# Substitutions in an antibody Fv against a Sphingomonadaceae nuclear transport factor 2 family protein

Target: MPDNTAIIAELADRQAITDLLLAYCGACDRCDEGALHACFHPDSTHDHGGYRGPSSEWVAPALAWLQGRASITHMIATPRIVVRGDSAVSDCHFVAYNRLAKDADLTEEVLVKGRYVDRLVRTAEGWKIIHRVGIHDLELVRDIPTSDRPDPQGPKSGTGADDPFTKELAALLAS

Starting Fv: VH: EVQLQESGAELMKPGASVKISCKATGYDLTKGYLEWIKQRPGHSLEWIGEIDQTPGNNYYNEKVKGKVTFTADASSNTAYMQLSSLTSEDSAVYYCAREEAGESYWGQGTTLTVSS VL: DIELTQSPATLSVTPGDSVSLSCRASQSVFYALHWYQQKSHESPRLLIKYMNKRQSGIPSRFSGSGSGTDFTLSINSVETEDFGVYFCQQTYYLPTTFGGGTKLDIK

Structure prediction before any mutation:
Amino acid sequence: MPDNTAIIAELADRQAITDLLLAYCGACDRCDEGALHACFHPDSTHDHGGYRGPSSEWVAPALAWLQGRASITHMIATPRIVVRGDSAVSDCHFVAYNRLAKDADLTEEVLVKGRYVDRLVRTAEGWKIIHRVGIHDLELVRDIPTSDRPDPQGPKSGTGADDPFTKELAALLAS
Amino acid sequence: EVQLQESGAELMKPGASVKISCKATGYDLTKGYLEWIKQRPGHSLEWIGEIDQTPGNNYYNEKVKGKVTFTADASSNTAYMQLSSLTSEDSAVYYCAREEAGESYWGQGTTLTVSS
Amino acid sequence: DIELTQSPATLSVTPGDSVSLSCRASQSVFYALHWYQQKSHESPRLLIKYMNKRQSGIPSRFSGSGSGTDFTLSINSVETEDFGVYFCQQTYYLPTTFGGGTKLDIK
């Protein structure tokens, strides 16, 4: 039987990888270029959404497409993770949502369902994605009346420093 | 300085086969993919397919399946496209192209004329 | 296959005019839309990739905009060297496809 030290290390690795994937989602949702780059090893490669190449070169077009959209959301299900030493693989389902007002009358609404299949490596700065395969199982892109998606009162998702999580995290870390 | 140099113009008869070459300098052809694009006179550009040498896969437009074969020679850093059973519809300029470090590189084009 | 419809087919302008060239996709191609210039007897030259990323050596008078299904290439103050044919290309779906082109002619 593995001792408790090995079991704890395994669980810590699984949690760190999960946190990395959630950081990826948050970086996309808030259009945070620095945070998004930080998810990837410098040598990381992507095969995702009509892009093949270095992960570092994927960030700019992905965020340019997201810029100006509302309710940017990336959600993942619990990832399946296998760790072997300083390497890991993970597989998770994702749902991504956003919308863009084309004009006063028409809004493009986008829903994508798919999977992230990742290779990961441990570095001095933590776990990083070294290869990302982004599978799009379903792409629902439609125009809807803008009046069907009114802005509700109350707190809103923001980009960068304007998002409530960014504010709460900054306050916590300063304490 | 990435450069793609294609073979010279070809005049062929219907039913023949031809092999067009694309020699790369300034990068290693075996570490990535190269695309082939067709342009008939007065027409737009048409993607023929790509040779992806990093896993060694070839991808072809369904419209040209069975007519086109991609190969490569690592020792000469040269990719090849073979067209078989030529018809007048194959008369076109054929380009090889590659994206490297965010830049796009195109060969000068190979003119193929198929006439009886 | 994804159809890209470019309009107008031909555009005649005087040097110094500003123009916009349209490319409409039959379904969303997300960010994967690129613009090329082809002058007579030359290979295509990539101008803009991924909607709005101007390539090295391309003058700042060229810019791209749009996303999803509707894309525009803008040329502010056209110069005589800009005349030729302009193609859009999508790379989100295989096979990758090109539009039919817009010919930019001197008036």

The site combined a helical face of the target (Trp58, Pro61, Ala62, Ala64, Trp65), strand residues including Tyr51, Arg52, Val110, Val112, Glu139 and Val141, and a loop at Gly49 and Gly50. The Fv met it mainly through VL, while VH reached Arg52.

All structures and binding effects here were predicted by computation, not measured. Numbering is sequential along each chain. Binder residues are marked VH or VL, and unmarked residues belong to the target. Each step was compared with the baseline, the best design up to that point.

## Step 1: VH D52T / VL S28I

VH Asp52 formed a salt bridge with Arg52, and VL Ser28 lay against Val141. Modeling suggested that the binder retained its affinity with both replaced, and the baseline stood. VH Thr52 made no steady contact, while VL Ile28 touched Val141 and VL Phe30 no longer did. The lost bridge may have been dispensable because VH Glu50 also paired with Arg52.

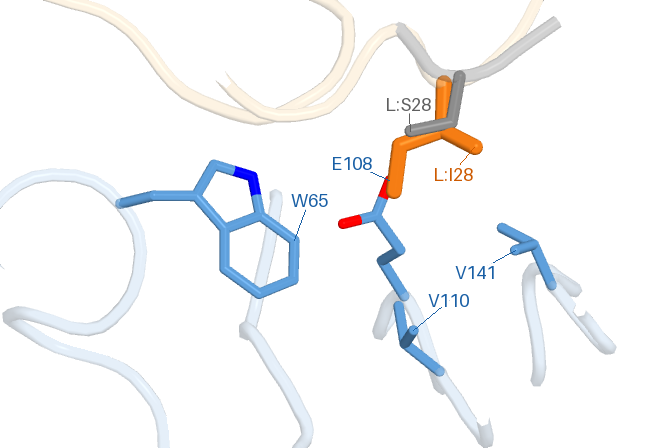
VL S28I near target Trp65, Glu108, Val110 and Val141, with the old side chain gray, the new one orange and target residues blue. Dashes in these pictures mark polar contacts in a single prediction; the text goes by what most predictions agree on, which may be fewer bonds.

## Step 2: VL Y31G/Y92A

VL Tyr31 rested on Pro61, Ala62 and Trp65 and hydrogen-bonded to Trp58 and the backbone of His48 and Gly49. VL Tyr92 touched Gly49 and bonded to His136 and Glu139. The pair was predicted to underperform the baseline badly and was dropped. No reliable binding arrangement emerged. Removing both rings probably emptied the core of the interface, though their shares could not be separated.

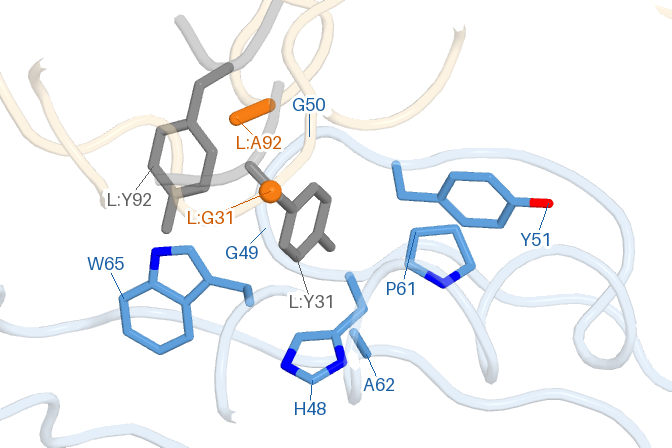
VL Y31G/Y92A with target His48 to Tyr51, Pro61, Ala62 and Trp65.

## Step 3: VL L94F

VL Leu94, in CDR-L3, had no steady target contact. With phenylalanine there, binding was expected to stay level, and leucine was kept. The ring only grazed Arg52, apparently too lightly to matter.

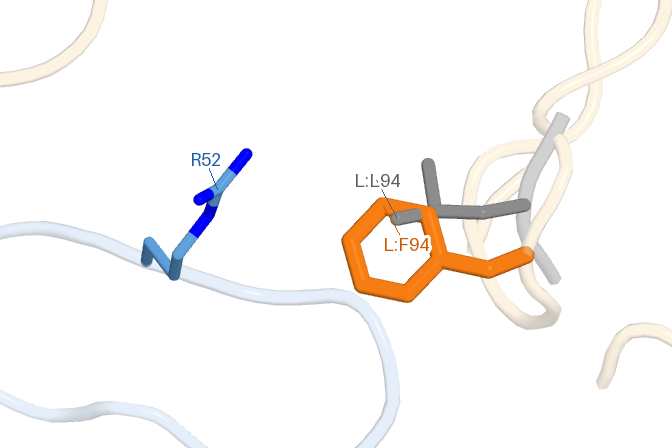
VL L94F beside target Arg52.

## Step 4: VH Y59W / VL Y92H

VH Tyr59 did not engage the target, whereas VL Tyr92 reached Gly49, His136 and Glu139. With these substitutions, binding was presumably enhanced, and both entered the baseline.

VL His92 gave up His136 but kept a hydrogen bond to Glu139 and made one to the Gly49 backbone, which VL Tyr31 released. VL Thr91 gained a bond to the Gly50 backbone, and VL Tyr93 settled against Glu139. The smaller polar ring may have fitted the glycine loop better, although an indirect effect of VH Trp59, which made no steady contact, remained possible.

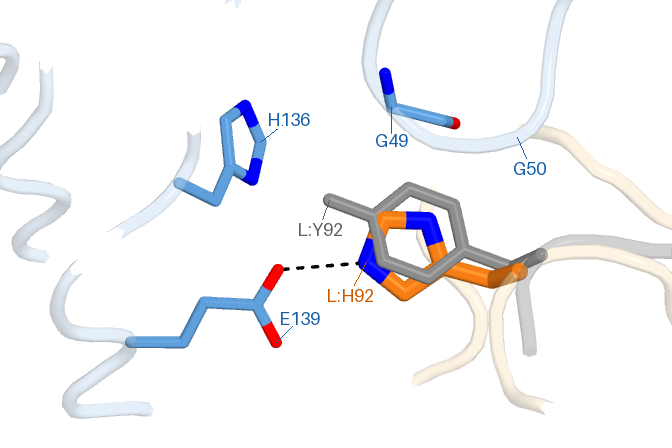
VL Y92H with target Gly49, Gly50, His136 and Glu139.

## Step 5: VL T91V

VL Thr91 hydrogen-bonded to the Gly50 backbone. Engineered into the baseline, valine preserved predicted binding and was not adopted. Similar in shape but lacking the hydroxyl, it merely brushed Gly50, while VL Ser28 moved against Val141. The bond seemed to contribute little.

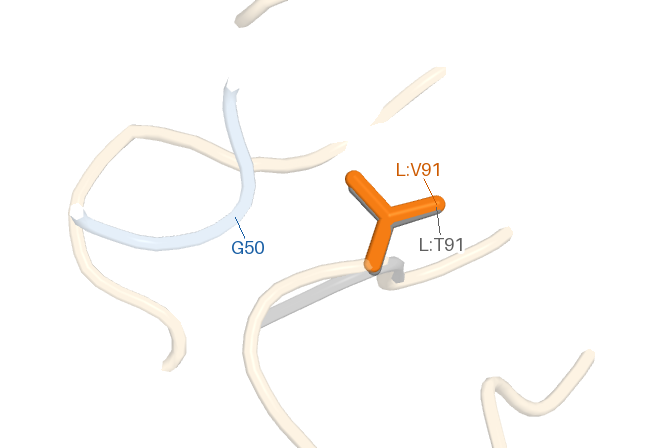
VL T91V beside target Gly50.

## Step 6: VL Y31K

VL Tyr31 bonded to Trp58 and covered Pro61, Ala62 and Trp65. Modeling suggested that the binder lost much of its affinity with lysine, so tyrosine stayed. VL Lys31 reached the same helical patch, but the bond to Trp58 disappeared, as did that from VL Thr91 to Gly50. A flexible, charged chain was probably a poor replacement for a flat ring on this nonpolar surface.

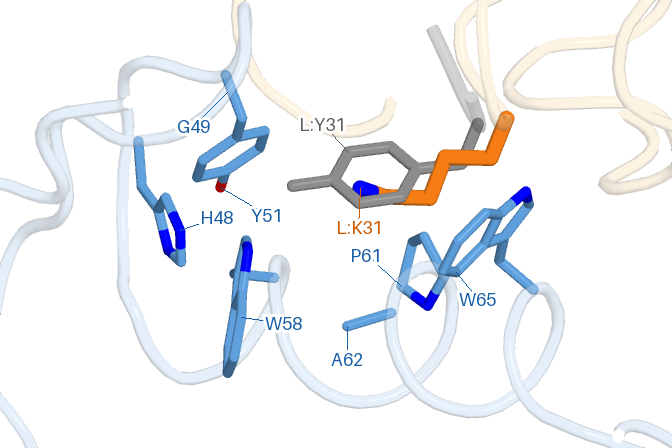
VL Y31K with target Trp58, Pro61, Ala62, Trp65 and nearby residues.

## Step 7: VL Y31I/Y93I

VL Tyr31 sat on the helix, and VL Tyr93 leaned on and hydrogen-bonded to Glu139. The isoleucine pair underperformed the baseline in the prediction and was set aside.

VL Ile31 touched Tyr51 and Pro61 but missed Trp58, Ala62 and Trp65, and VL Ile93 hardly reached Glu139. VL Phe30 traded Val110, Val112 and Glu139 for Ala62, while VL Tyr50 gained a bond to the Arg52 backbone. Branched side chains seemed unable to cover the same surface as the rings, though either substitution could have been responsible.

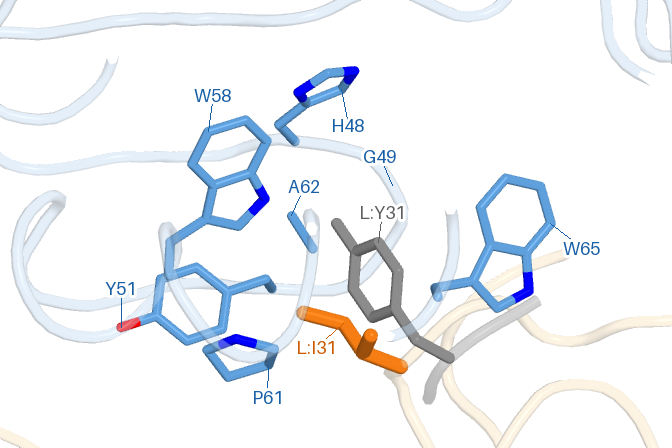
VL Y31I with target Tyr51, Trp58, Pro61, Ala62, Trp65 and nearby residues.

## Step 8: VL Y31F/N52V

VL Tyr31 offered the helix both a ring and a hydroxyl, while VL Asn52 in CDR-L2 only skimmed Ala64. Binding of this variant was expected to increase, and it became the baseline.

VL Phe31 nestled against Tyr51, Trp58, Pro61, Ala62 and Trp65, and VL Val52 covered Pro61 and Ala64. VL Ser67 gained a backbone hydrogen bond to Arg69, while VL Thr91 lost its bond to Gly50. The hydroxyl at VL 31 was evidently dispensable. Broader nonpolar contact with the helix likely explained the gain, but neither substitution was tested alone.

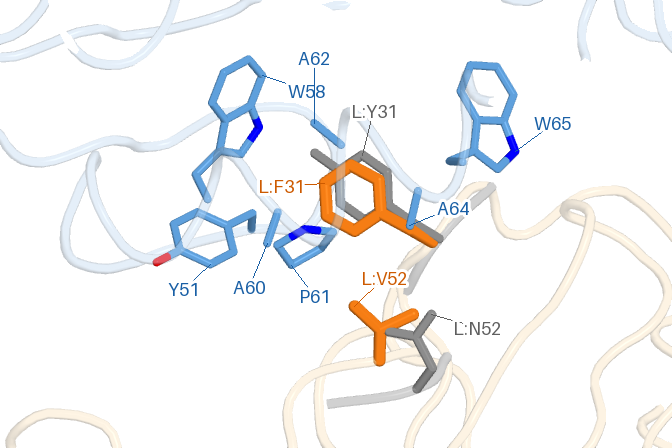
VL Y31F/N52V with target Tyr51, Trp58, Pro61, Ala62, Ala64 and Trp65.

## Step 9: VL S28N/Y93R

VL Ser28 lightly touched Glu108 and Val141, and VL Tyr93 bonded to Glu139. With both replaced, binding was presumably reduced, and the baseline held. Yet VL Asn28 bonded to Glu108 and lay on Val141, and VL Arg93 formed a salt bridge with Glu139. These polar pairings may not have repaid the cost of shedding water or losing the ring.

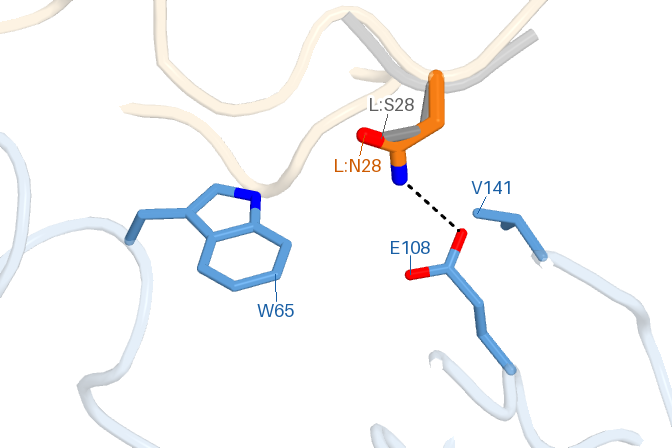
VL S28N with target Trp65, Glu108 and Val141.

## Step 10: VL V52R/Y93A

VL Val52 covered Pro61 and Ala64, and VL Tyr93 held Glu139. Together, the substitutions loosened predicted binding and were discarded. VL Arg52 kept only Ala64, VL Ala93 made no steady contact, and VL Ser67 lost its bond to Arg69. Either the charge beside the helix or the missing ring could have been costly.

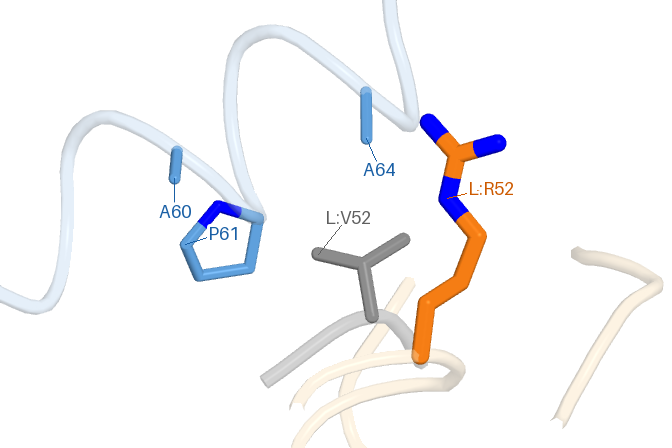
VL V52R with target Ala60, Pro61 and Ala64.

## Step 11: VL F30I/Y93H

VL Phe30 spanned Trp65, Val110, Val112, Glu139 and Val141, and VL Tyr93 bonded to Glu139. Modeling suggested that the binder lost affinity, so both were retained. VL Ile30 touched only Trp65, adding a backbone hydrogen bond to it, and VL His93 scarcely met Glu139. Both smaller residues probably fell short of the strands.

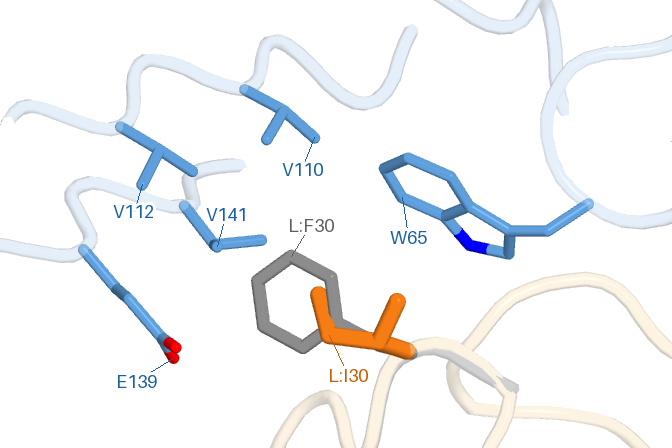
VL F30I with target Trp65, Val110, Val112, Glu139 and Val141.

## Step 12: VL F30H/M51V

VL Phe30 bridged helix and strands, while VL Met51 lay across Ala64 and Trp65. This pair was computed to underperform the baseline by a wide margin and was not kept. VL His30 retained only Trp65, and VL Val51 had no steady contact. VL Val52 also left the helix, and VL Ser67 released Arg69. The shorter side chain at VL 51 may have unseated CDR-L2, compounding a polar ring's poor match to the target's valines.

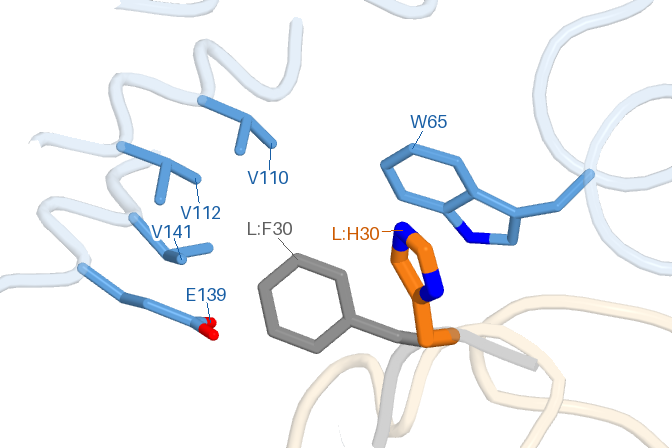
VL F30H with target Trp65, Val110, Val112, Glu139 and Val141.

## Step 13: VH Q53L / VL Y93F

VH Gln53 had no steady contact, and VL Tyr93 hydrogen-bonded to Glu139. Binding was expected to stay level, and the baseline was unchanged. VH Leu53 remained unengaged, and VL Phe93 only grazed Glu139. The bond thus seemed expendable. The six-membered ring may have mattered more, since every variant lacking it fared worse, although each carried another substitution.

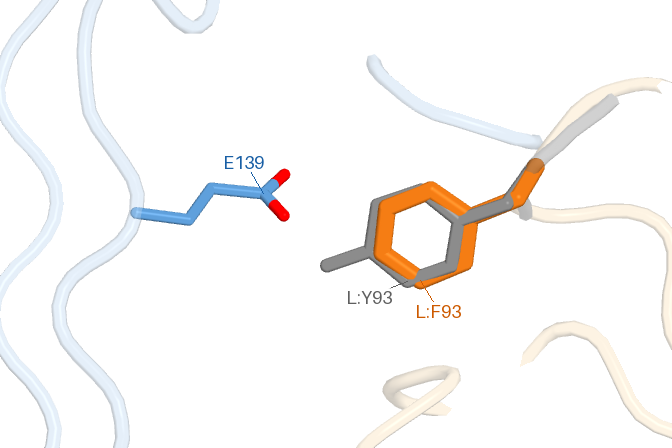
VL Y93F beside target Glu139.

## Step 14: VH N58I

VH Asn58, in CDR-H2, did not engage the target. With isoleucine, binding was presumably maintained, and asparagine stayed. The new side chain likewise found no partner, so its nonpolar surface probably went unused.

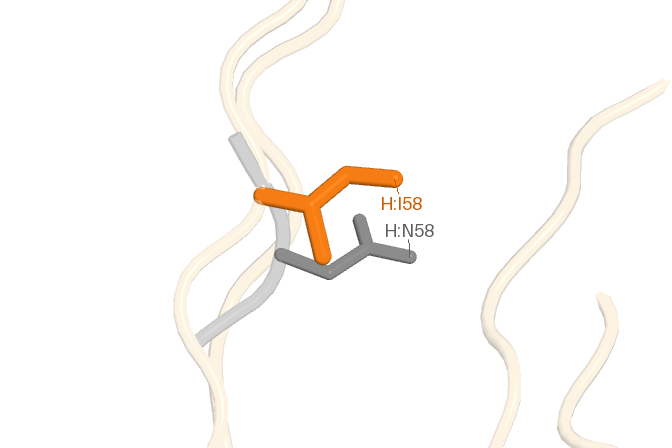
VH N58I, with no target residue close enough to be drawn.

## Step 15: VL Y50V

VL Tyr50 rested on Tyr51 and Pro61. Engineered into the baseline, valine tightened predicted binding and was carried forward.

VL Val50 kept both contacts. VL Lys49 now reached Tyr51, and VL Thr91 lay against Gly50 and regained its hydrogen bond. VL Phe31 lost contact with Tyr51, and VL Lys53 lost a salt bridge to Glu57. The compact side chain plausibly let its neighbors settle closer to the target.

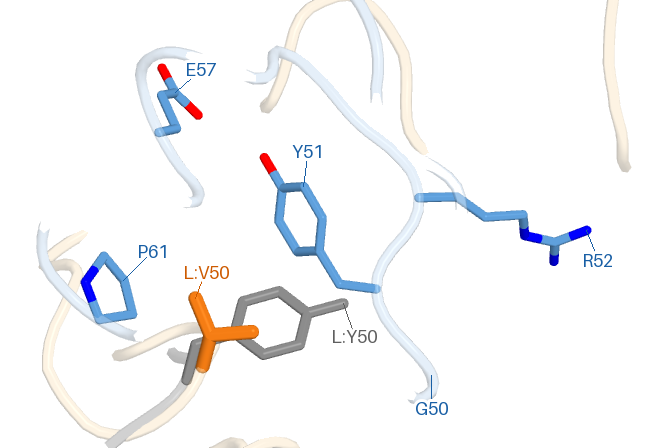
VL Y50V with target Gly50, Tyr51, Arg52, Glu57 and Pro61.

## Step 16: VH D28S

VH Asp28, in CDR-H1, had no steady contact. Modeling suggested that the binder retained its affinity with serine, which was not adopted. VH Ser28 was equally uninvolved, so the charge seemed unimportant here.

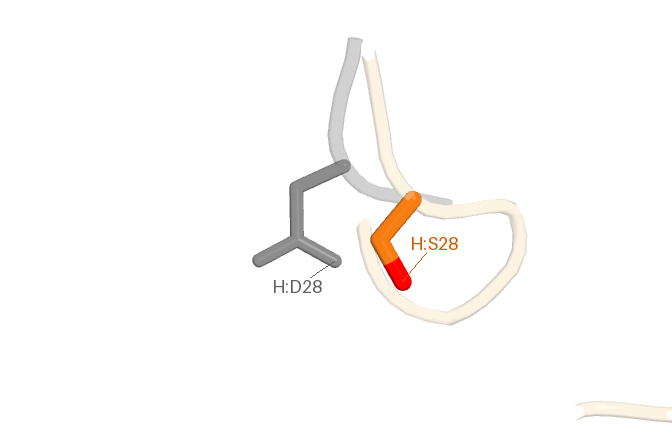
VH D28S, with no target residue near enough to be shown.

## Step 17: VL S28G

VL Ser28 brushed Glu108 and Val141. Glycine was predicted to underperform the baseline, and serine remained. Those contacts vanished, along with the bond from VL Ser67 to Arg69. Such light contacts hardly explained the decline, and glycine may have made CDR-L1 too flexible.

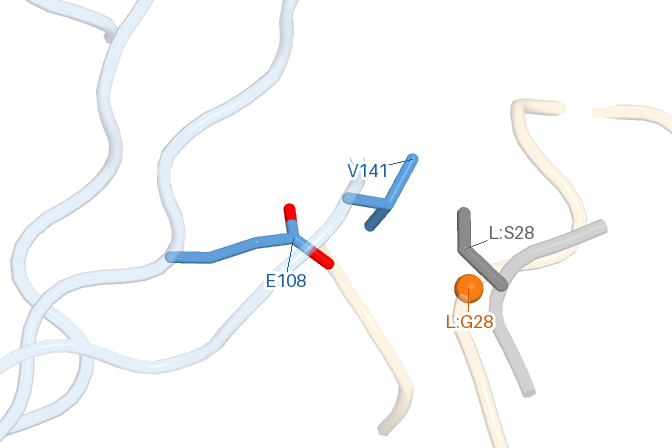
VL S28G with target Glu108 and Val141.

## The final design and what the target favors

The best design came from step 15 and carried VH Y59W and VL Y31F/Y50V/N52V/Y92H. It was predicted to bind far better than the starting Fv, with a confidently modeled interface.

Final Fv: VH: EVQLQESGAELMKPGASVKISCKATGYDLTKGYLEWIKQRPGHSLEWIGEIDQTPGNNWYNEKVKGKVTFTADASSNTAYMQLSSLTSEDSAVYYCAREEAGESYWGQGTTLTVSS VL: DIELTQSPATLSVTPGDSVSLSCRASQSVFFALHWYQQKSHESPRLLIKVMVKRQSGIPSRFSGSGSGTDFTLSINSVETEDFGVYFCQQTHYLPTTFGGGTKLDIK

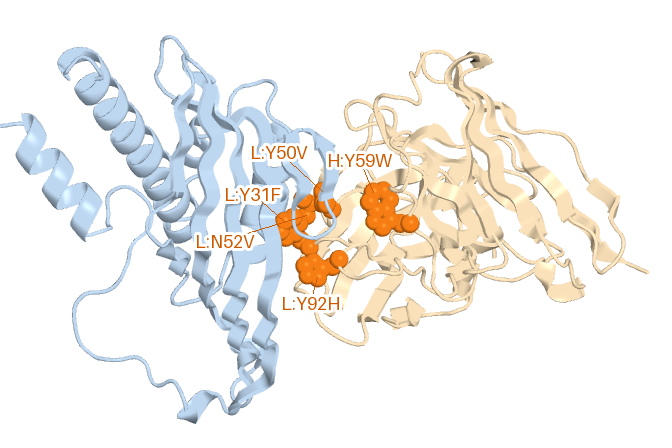
The final complex, with the target pale blue, the binder pale orange and side chains that differ from the start as orange spheres.

The predictions favored a nonpolar VL surface around the target helix. This comprised an aromatic ring at VL 31 over Trp58, Pro61, Ala62 and Trp65, and phenylalanine at VL 30 reaching from Trp65 to the strand valines. In CDR-L2, compact valines at VL 50 and 52 flanked the longer VL Met51.

Near Gly49 and Glu139, they favored a hydrogen-bonding histidine at VL 92 and tyrosine or phenylalanine at VL 93. VH Tyr33 and VH Glu50 met Arg52, but VH substitutions away from the target mostly made little difference.

The predictions argued against lysine at VL 31 and glycine at VL 28. Less directly, from paired substitutions, they disfavored losing the rings at VL 30, 31 or 93, shortening VL Met51, and placing arginine at VL 52. Overall, they rewarded close nonpolar fit more consistently than added salt bridges or hydrogen bonds.